The target was regulatory protein RecX from Idiomarina tyrosinivorans.

Target sequence: MLNFSFIQSLECWSDAMKVSSENVSYQDVFDAATRLLARREHSATELKRKLTLKGWPSALIDEAIANLQQQDWQSDERFLQSYVRQRLAQGDGPLKLAQQVLQNKGVDQQQWQQFLASCEIDWQQQCAEVVRRRFADNVPDSQKAWAKQVRFLQQRGFTQEQIFAVVQRPKNWS

Starting minibinder: SEEEEEANREAEQAAEYYEERGFSYEEISEILLKMFYETGVEKYLELSYEYYQRYKAEKAAAQ

Predicted complex (target, then binder):
Amino acid sequence: MLNFSFIQSLECWSDAMKVSSENVSYQDVFDAATRLLARREHSATELKRKLTLKGWPSALIDEAIANLQQQDWQSDERFLQSYVRQRLAQGDGPLKLAQQVLQNKGVDQQQWQQFLASCEIDWQQQCAEVVRRRFADNVPDSQKAWAKQVRFLQQRGFTQEQIFAVVQRPKNWS
Amino acid sequence: SEEEEEANREAEQAAEYYEERGFSYEEISEILLKMFYETGVEKYLELSYEYYQRYKAEKAAAQ
Repeated sequence: MLNFSFIQSLECWSDAMKVSSENVSYQDVFDAATRLLARREHSATELKRKLTLKGWPSALIDEAIANLQQQDWQSDERFLQSYVRQRLAQGDGPLKLAQQVLQNKGVDQQQWQQFLASCEIDWQQQCAEVVRRRFADNVPDSQKAWAKQVRFLQQRGFTQEQIFAVVQRPKNWS
Repeated sequence: SEEEEEANREAEQAAEYYEERGFSYEEISEILLKMFYETGVEKYLELSYEYYQRYKAEKAAAQ
């Protein structure tokens, strides 16, 4: 005959098994997240996107990311510092960089503007270095050469002001 | 070529059109640069740069 003690034991076992199952899934999420962060910095949005693709519930992912933020394993600020340094080394200009940060990495506009205010990127110097790296120290000697450099810098995401300050049209070759 | 000369005339006419309508040198320079990016016609770039230089000179005189 079943008694109240036996019934209570079944309910307690079920609750314990439920908690244990949730803890195992959480640890799997946490471990996956730390492996991603060990390879490089991630924004919280990028990290959540990758973990979601693995199929875990959003609530477990959010809890793991919050814990990683509390432990300083994940930081959007360190992500921006690392990411911006990488994109500058790849020759990106300000328009392309902003597009990547805002669209692809899930950093909001206010956070991005605060980051930019905290660092002083010399965009004209970046533009000059990027064009020199692609075209060496060759000053344009024709309208076609000049136009090619202008278009290249436009494709890298530099502004008109930056481009015209860096790649000026010599009067004597026109 | 006749095609290149026609494209150049069209670029010059576009610049004059915007100037006659009271667009600023900065606005004209930006519009012409966009036309260069869209068409590849190098005259738009040349004119964009000329209007940009006028804008810079105008801005410097206003300081």

All structures and effects on binding were computed predictions rather than measurements.

The first mutant combined Phe36Gln and Leu45Trp. Binder Phe36 had rested on target Ala147 and made a backbone hydrogen bond with Arg151, while Leu45 lay against target Trp146, Ala147, Val150 and Phe164. The pair tended to worsen predicted binding, and the starting design remained the incumbent. The mutant could not be placed reliably. Glutamine may have been too polar for this surface, or tryptophan too large.

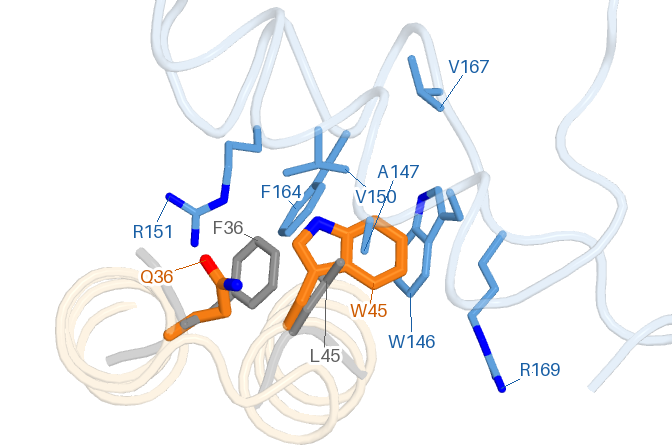
Leu45Trp and Phe36Gln, overlaid on the earlier pose near target Trp146, Ala147 and Phe164, with old side chains gray, new ones orange and target residues blue. Throughout, dashed lines are the polar contacts of just the one model drawn; the text goes by what most predictions agree on, which may be fewer bonds.

Leu45Gln was next paired with Glu46Tyr. Beside the leucine's hydrophobic contacts, binder Glu46 had only grazed target Gln143, Trp146 and Arg169. Predicted affinity stood below that of the incumbent. No dependable pose emerged, but an amide on the nonpolar patch or the loss of an acid near Arg169 could have been responsible.

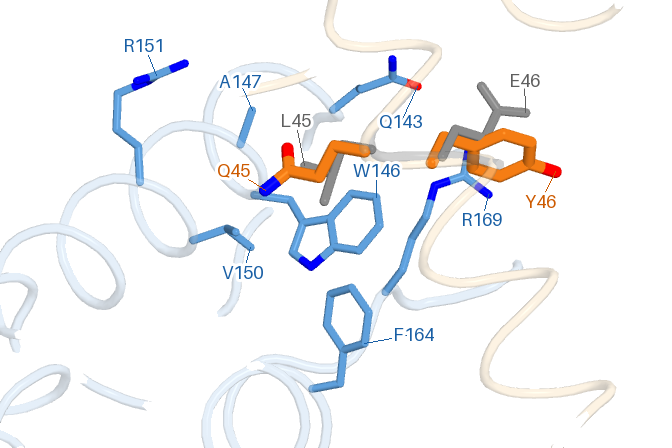
Leu45Gln and Glu46Tyr, overlaid on the earlier pose near target Trp146, Phe164 and Arg169.

Ser48Trp enlarged a helix 3 residue that had lightly touched target Gln160 and Phe164. The computed consequence was weakened binding. The mutant's placement was uncertain, and there was probably too little room for an indole ring.

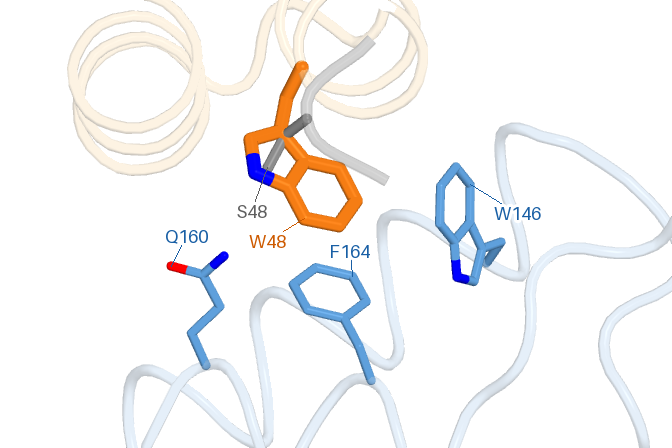
Ser48Trp near target Trp146, Gln160 and Phe164.

Ser29Thr and Phe36Val altered helix 2, where the serine had hydrogen-bonded to target Gln160 and the phenylalanine had met Ala147 and Arg151. The predicted outcome for engagement of the target was a loss. No pose was trustworthy. Both new residues were β-branched, which helices tend to disfavor, and valine offered less contact surface than the ring.

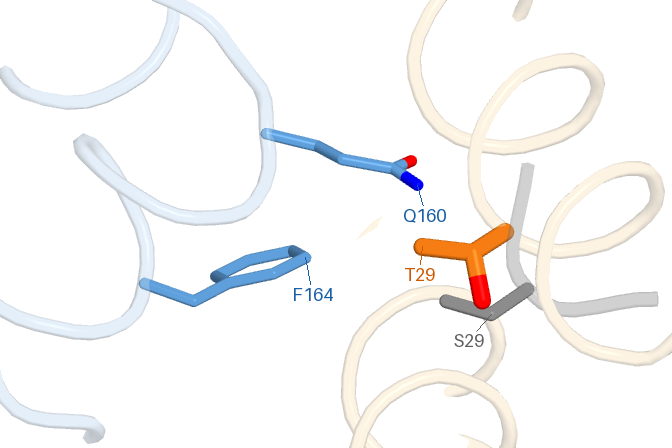
Ser29Thr near target Gln160 and Phe164.

Phe36Ala and Leu45Val shortened the two binder side chains flanking target Ala147. Were the binder to take on both, the expected result would be a loss of binding. The complex was not modelled with confidence, plausibly because too much hydrophobic surface had been removed.

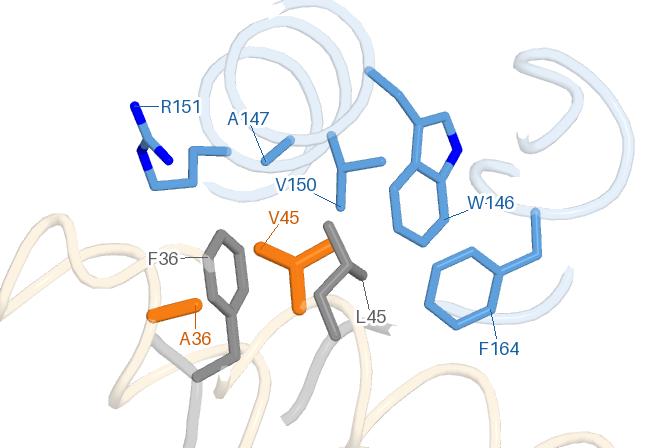
Leu45Val and Phe36Ala near target Trp146, Ala147, Val150 and Phe164.

Ser29Asn came with Tyr37Leu. The serine had bonded to target Gln160, and the tyrosine had lain against Val150 and Gln154, with a backbone hydrogen bond involving Arg151. Versus the incumbent, this mutant was predicted to be much the weaker binder. Its position was unresolved, so a disturbed hydrogen bond could not be distinguished from the loss of the ring.

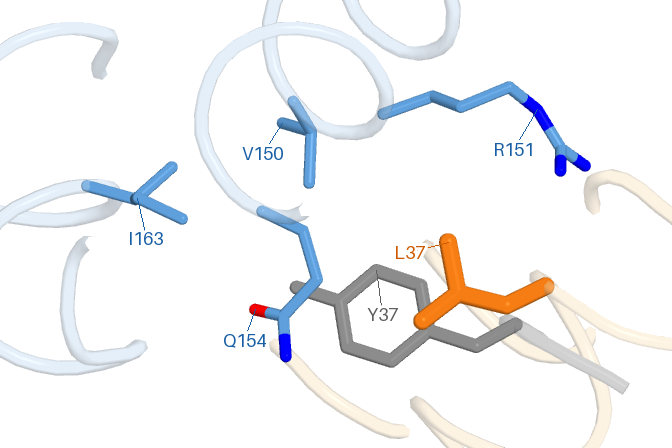
Tyr37Leu near target Val150, Arg151 and Gln154.

Glu30Ser was combined with Tyr49Trp. Binder Glu30 had skimmed target Gln160, whereas Tyr49 had contacted Trp146, Phe164 and Arg169. The pair tended to improve predicted binding, and this mutant became the incumbent. Trp49 kept the tyrosine's partners and reached target Gln168, while Ser30 remained peripheral. Binder Leu33 gained packing and a backbone hydrogen bond with target Gln154, and Phe36 reached Val150. The broader ring may have seated the binder more closely, although neither mutation was tested alone.

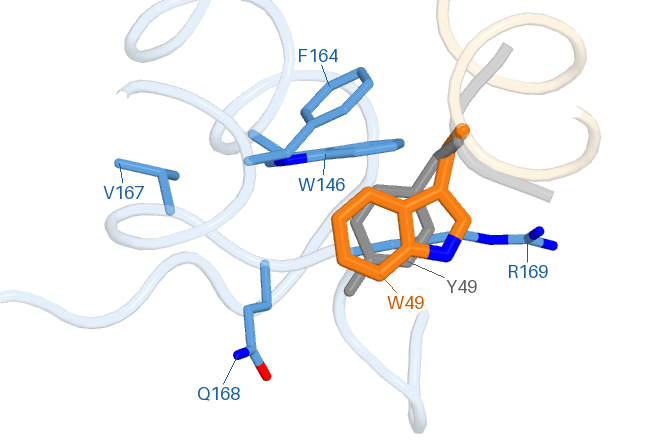
Tyr49Trp near target Trp146, Phe164, Gln168 and Arg169.

The following mutant carried Ser29Ala and the reversion Trp49Tyr. Ser29 had hydrogen-bonded to target Gln160, and Trp49 had spanned Trp146, Phe164, Gln168 and Arg169. Modelled affinity stood far below that of the incumbent. Ala29 scarcely met Gln160, and the recently gained contacts of binder Leu33 and Phe36 disappeared. Tyr49 hydrogen-bonded to target Gln168, but this apparently did not offset the missing serine hydroxyl, the smaller ring, or both.

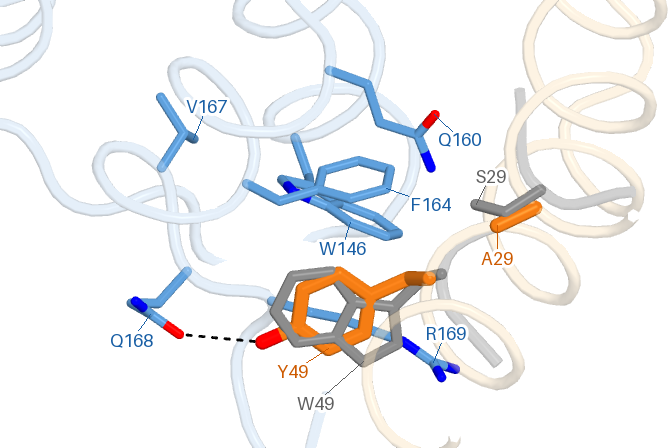
Trp49Tyr and Ser29Ala near target Trp146, Gln160, Phe164 and Gln168.

Tyr37His was tested with Glu46Phe. In the incumbent, Tyr37 lay along target Arg151, Gln154 and Gln155, and Glu46 formed a salt bridge with Arg169. The predicted consequence was weakened binding. His37 retained the backbone bond with Arg151 but packed only against Gln154, and Phe46 touched Arg169 without pairing with its charge. Either deficit could have contributed.

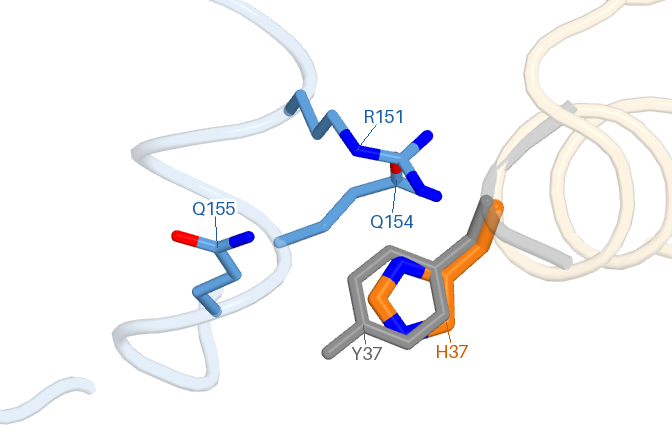
Tyr37His near target Arg151, Gln154 and Gln155.

Ser48Phe and Tyr52Phe changed neighboring turns of helix 3. The serine had brushed target Gln160 and Phe164, and the tyrosine had rested on both. The computed outcome for engagement was a large loss. No reliable pose was obtained. Crowding at position 48 would agree with the Ser48Trp result, though removal of the Tyr52 hydroxyl may also have mattered.

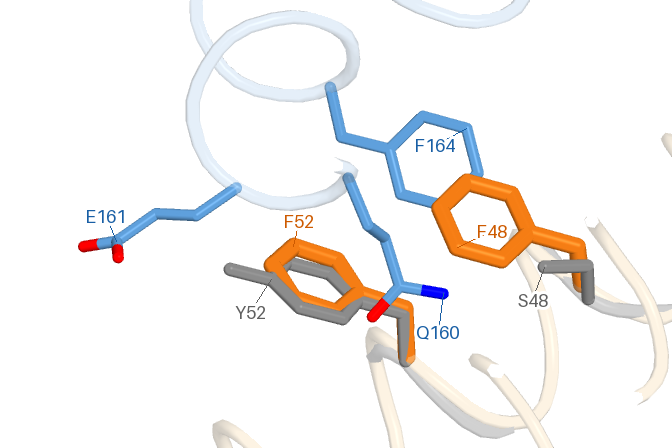
Tyr52Phe and Ser48Phe, overlaid on the earlier pose near target Gln160, Glu161 and Phe164.

Tyr37Asp and Leu45Phe replaced the ring beside target Arg151, Gln154 and Gln155 and the leucine among Trp146, Ala147, Val150 and Phe164. Were the binder to adopt them, the predicted result would be a large loss of binding. The arrangement of the complex was uncertain. Aspartate probably could not replace the ring's surface, even near an arginine, and phenylalanine may have fitted the leucine's site poorly.

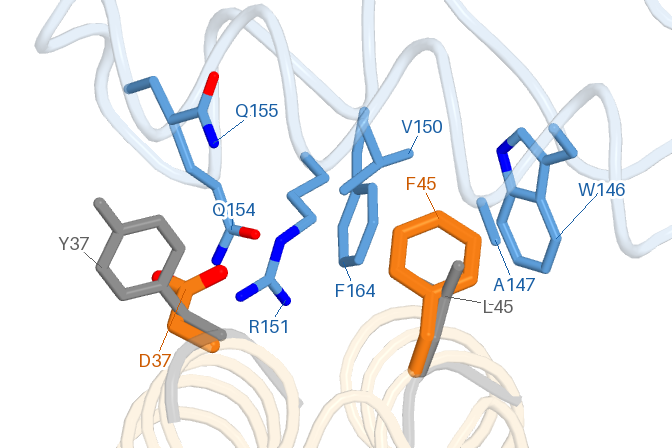
Leu45Phe and Tyr37Asp, overlaid on the earlier pose near target Trp146, Val150, Arg151 and Gln154.

Leu33Gln was paired with Glu42His. Binder Leu33 had contacted target Gln154, Gln160 and Phe164, while Glu42 had lain against Gln143 and Ala147 and formed a salt bridge with Lys144. Versus the incumbent, this mutant was expected to be a far weaker binder. It had no dependable pose, perhaps because a hydrophobic contact and a charge pair were removed together.

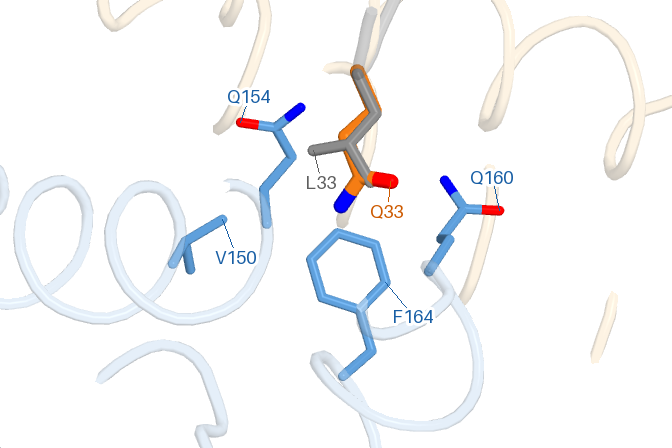
Leu33Gln near target Val150, Gln154, Gln160 and Phe164.

Ser30Thr and Leu45Gly changed a residue marginally touching target Gln160 and the leucine on the hydrophobic patch. Together they tended to worsen computed binding. Thr30 gained a hydrogen bond to Gln160, but Gly45 only grazed target Gln143 and Trp146. Binder Ser29 also lost its backbone bond with Gln160, and Leu33 lost contact with Gln154. The vacated leucine site likely outweighed the new bond.

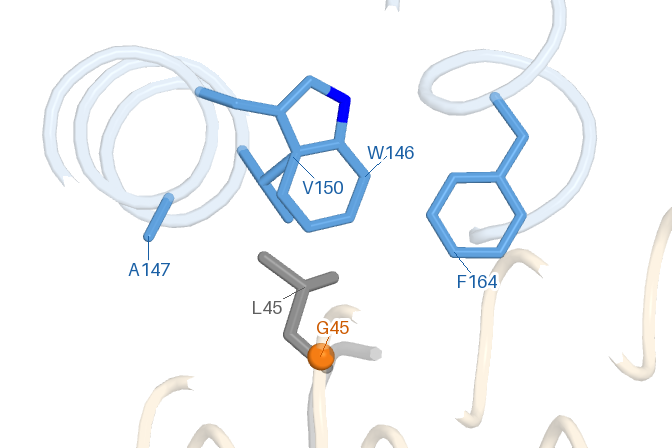
Leu45Gly near target Trp146, Ala147, Val150 and Phe164.

Glu46Asp shortened the binder acid that paired with target Arg169. Predicted affinity stood above that of the incumbent, and the mutation was carried forward. Asp46 kept both the packing and the salt bridge, so the contacts did not explain the gain. A shorter side chain might have held the charge with less flexibility.

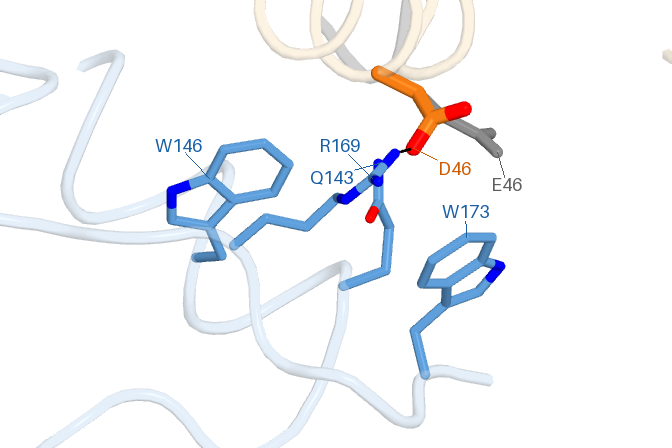
Glu46Asp near target Gln143, Trp146 and Arg169.

Phe36Tyr was combined with Glu50Lys. Binder Phe36 had covered target Ala147, Val150 and Arg151, and Glu50 had formed another salt bridge with Arg169. The modelled consequence was weakened binding. Tyr36 kept only the backbone bond with Arg151, and Lys50 made no stable contact, although binder Asp46 gained a hydrogen bond to target Gln143. The lost packing and the charge reversal near Arg169 were both plausible causes.

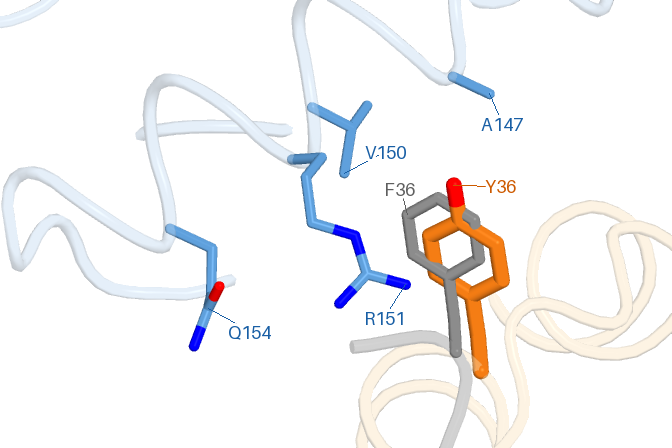
Phe36Tyr near target Ala147, Val150 and Arg151.

Leu33Met and Tyr37Trp altered helix 2, where the leucine had met target Gln154, Gln160 and Phe164, and the tyrosine Arg151, Gln154 and Gln155. The predicted outcome for engagement was an improvement, and this mutant became the incumbent. Met33 gave up the backbone bond with Gln154 but extended to target Val150 and Ile163. Trp37 kept the tyrosine's partners, and binder Ser48 gained a hydrogen bond to target Gln160. Flexible methionine may have filled the site better and the indole covered more surface, but their contributions were not separated.

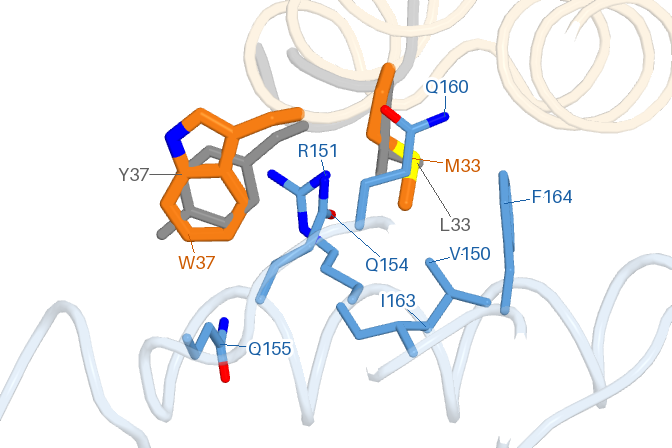
Leu33Met and Tyr37Trp near target Val150, Arg151, Gln154, Ile163 and Phe164.

This mutant was the best design overall, carrying Glu30Ser, Leu33Met, Tyr37Trp, Glu46Asp and Tyr49Trp. It had a confidently modelled interface and was predicted to bind far better than the starting design.

Final sequence: SEEEEEANREAEQAAEYYEERGFSYEEISSILMKMFWETGVEKYLDLSWEYYQRYKAEKAAAQ

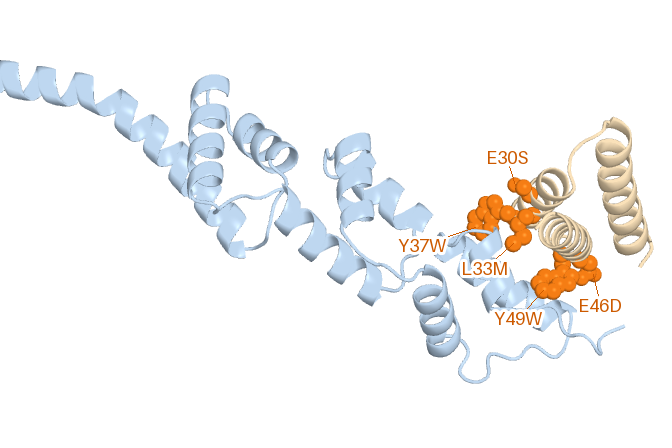
The final complex, with the target pale blue, the binder pale orange and the side chains that differ from the start as orange spheres.

The predictions favored nonpolar coverage of target Trp146, Ala147, Val150, Ile163 and Phe164 by binder Met33, Phe36 and Leu45, flanked by large aromatics: Trp37 along target Arg151, Gln154 and Gln155, and Trp49 and Tyr52 beside Phe164. They also favored acids at binder positions 42 and 46, facing target Lys144 and Arg169, with aspartate preferred at 46, and small serines at 29 and 48 bonding to target Gln160. They disfavored bulk at 48 and mutants that replaced Ser29, Phe36 or Leu45, put glutamine at 33, shrank the ring at 37, or removed the acid at 42, 46 or 50. Only Glu46Asp and Ser48Trp were tested singly, so the other preferences rested on paired mutations.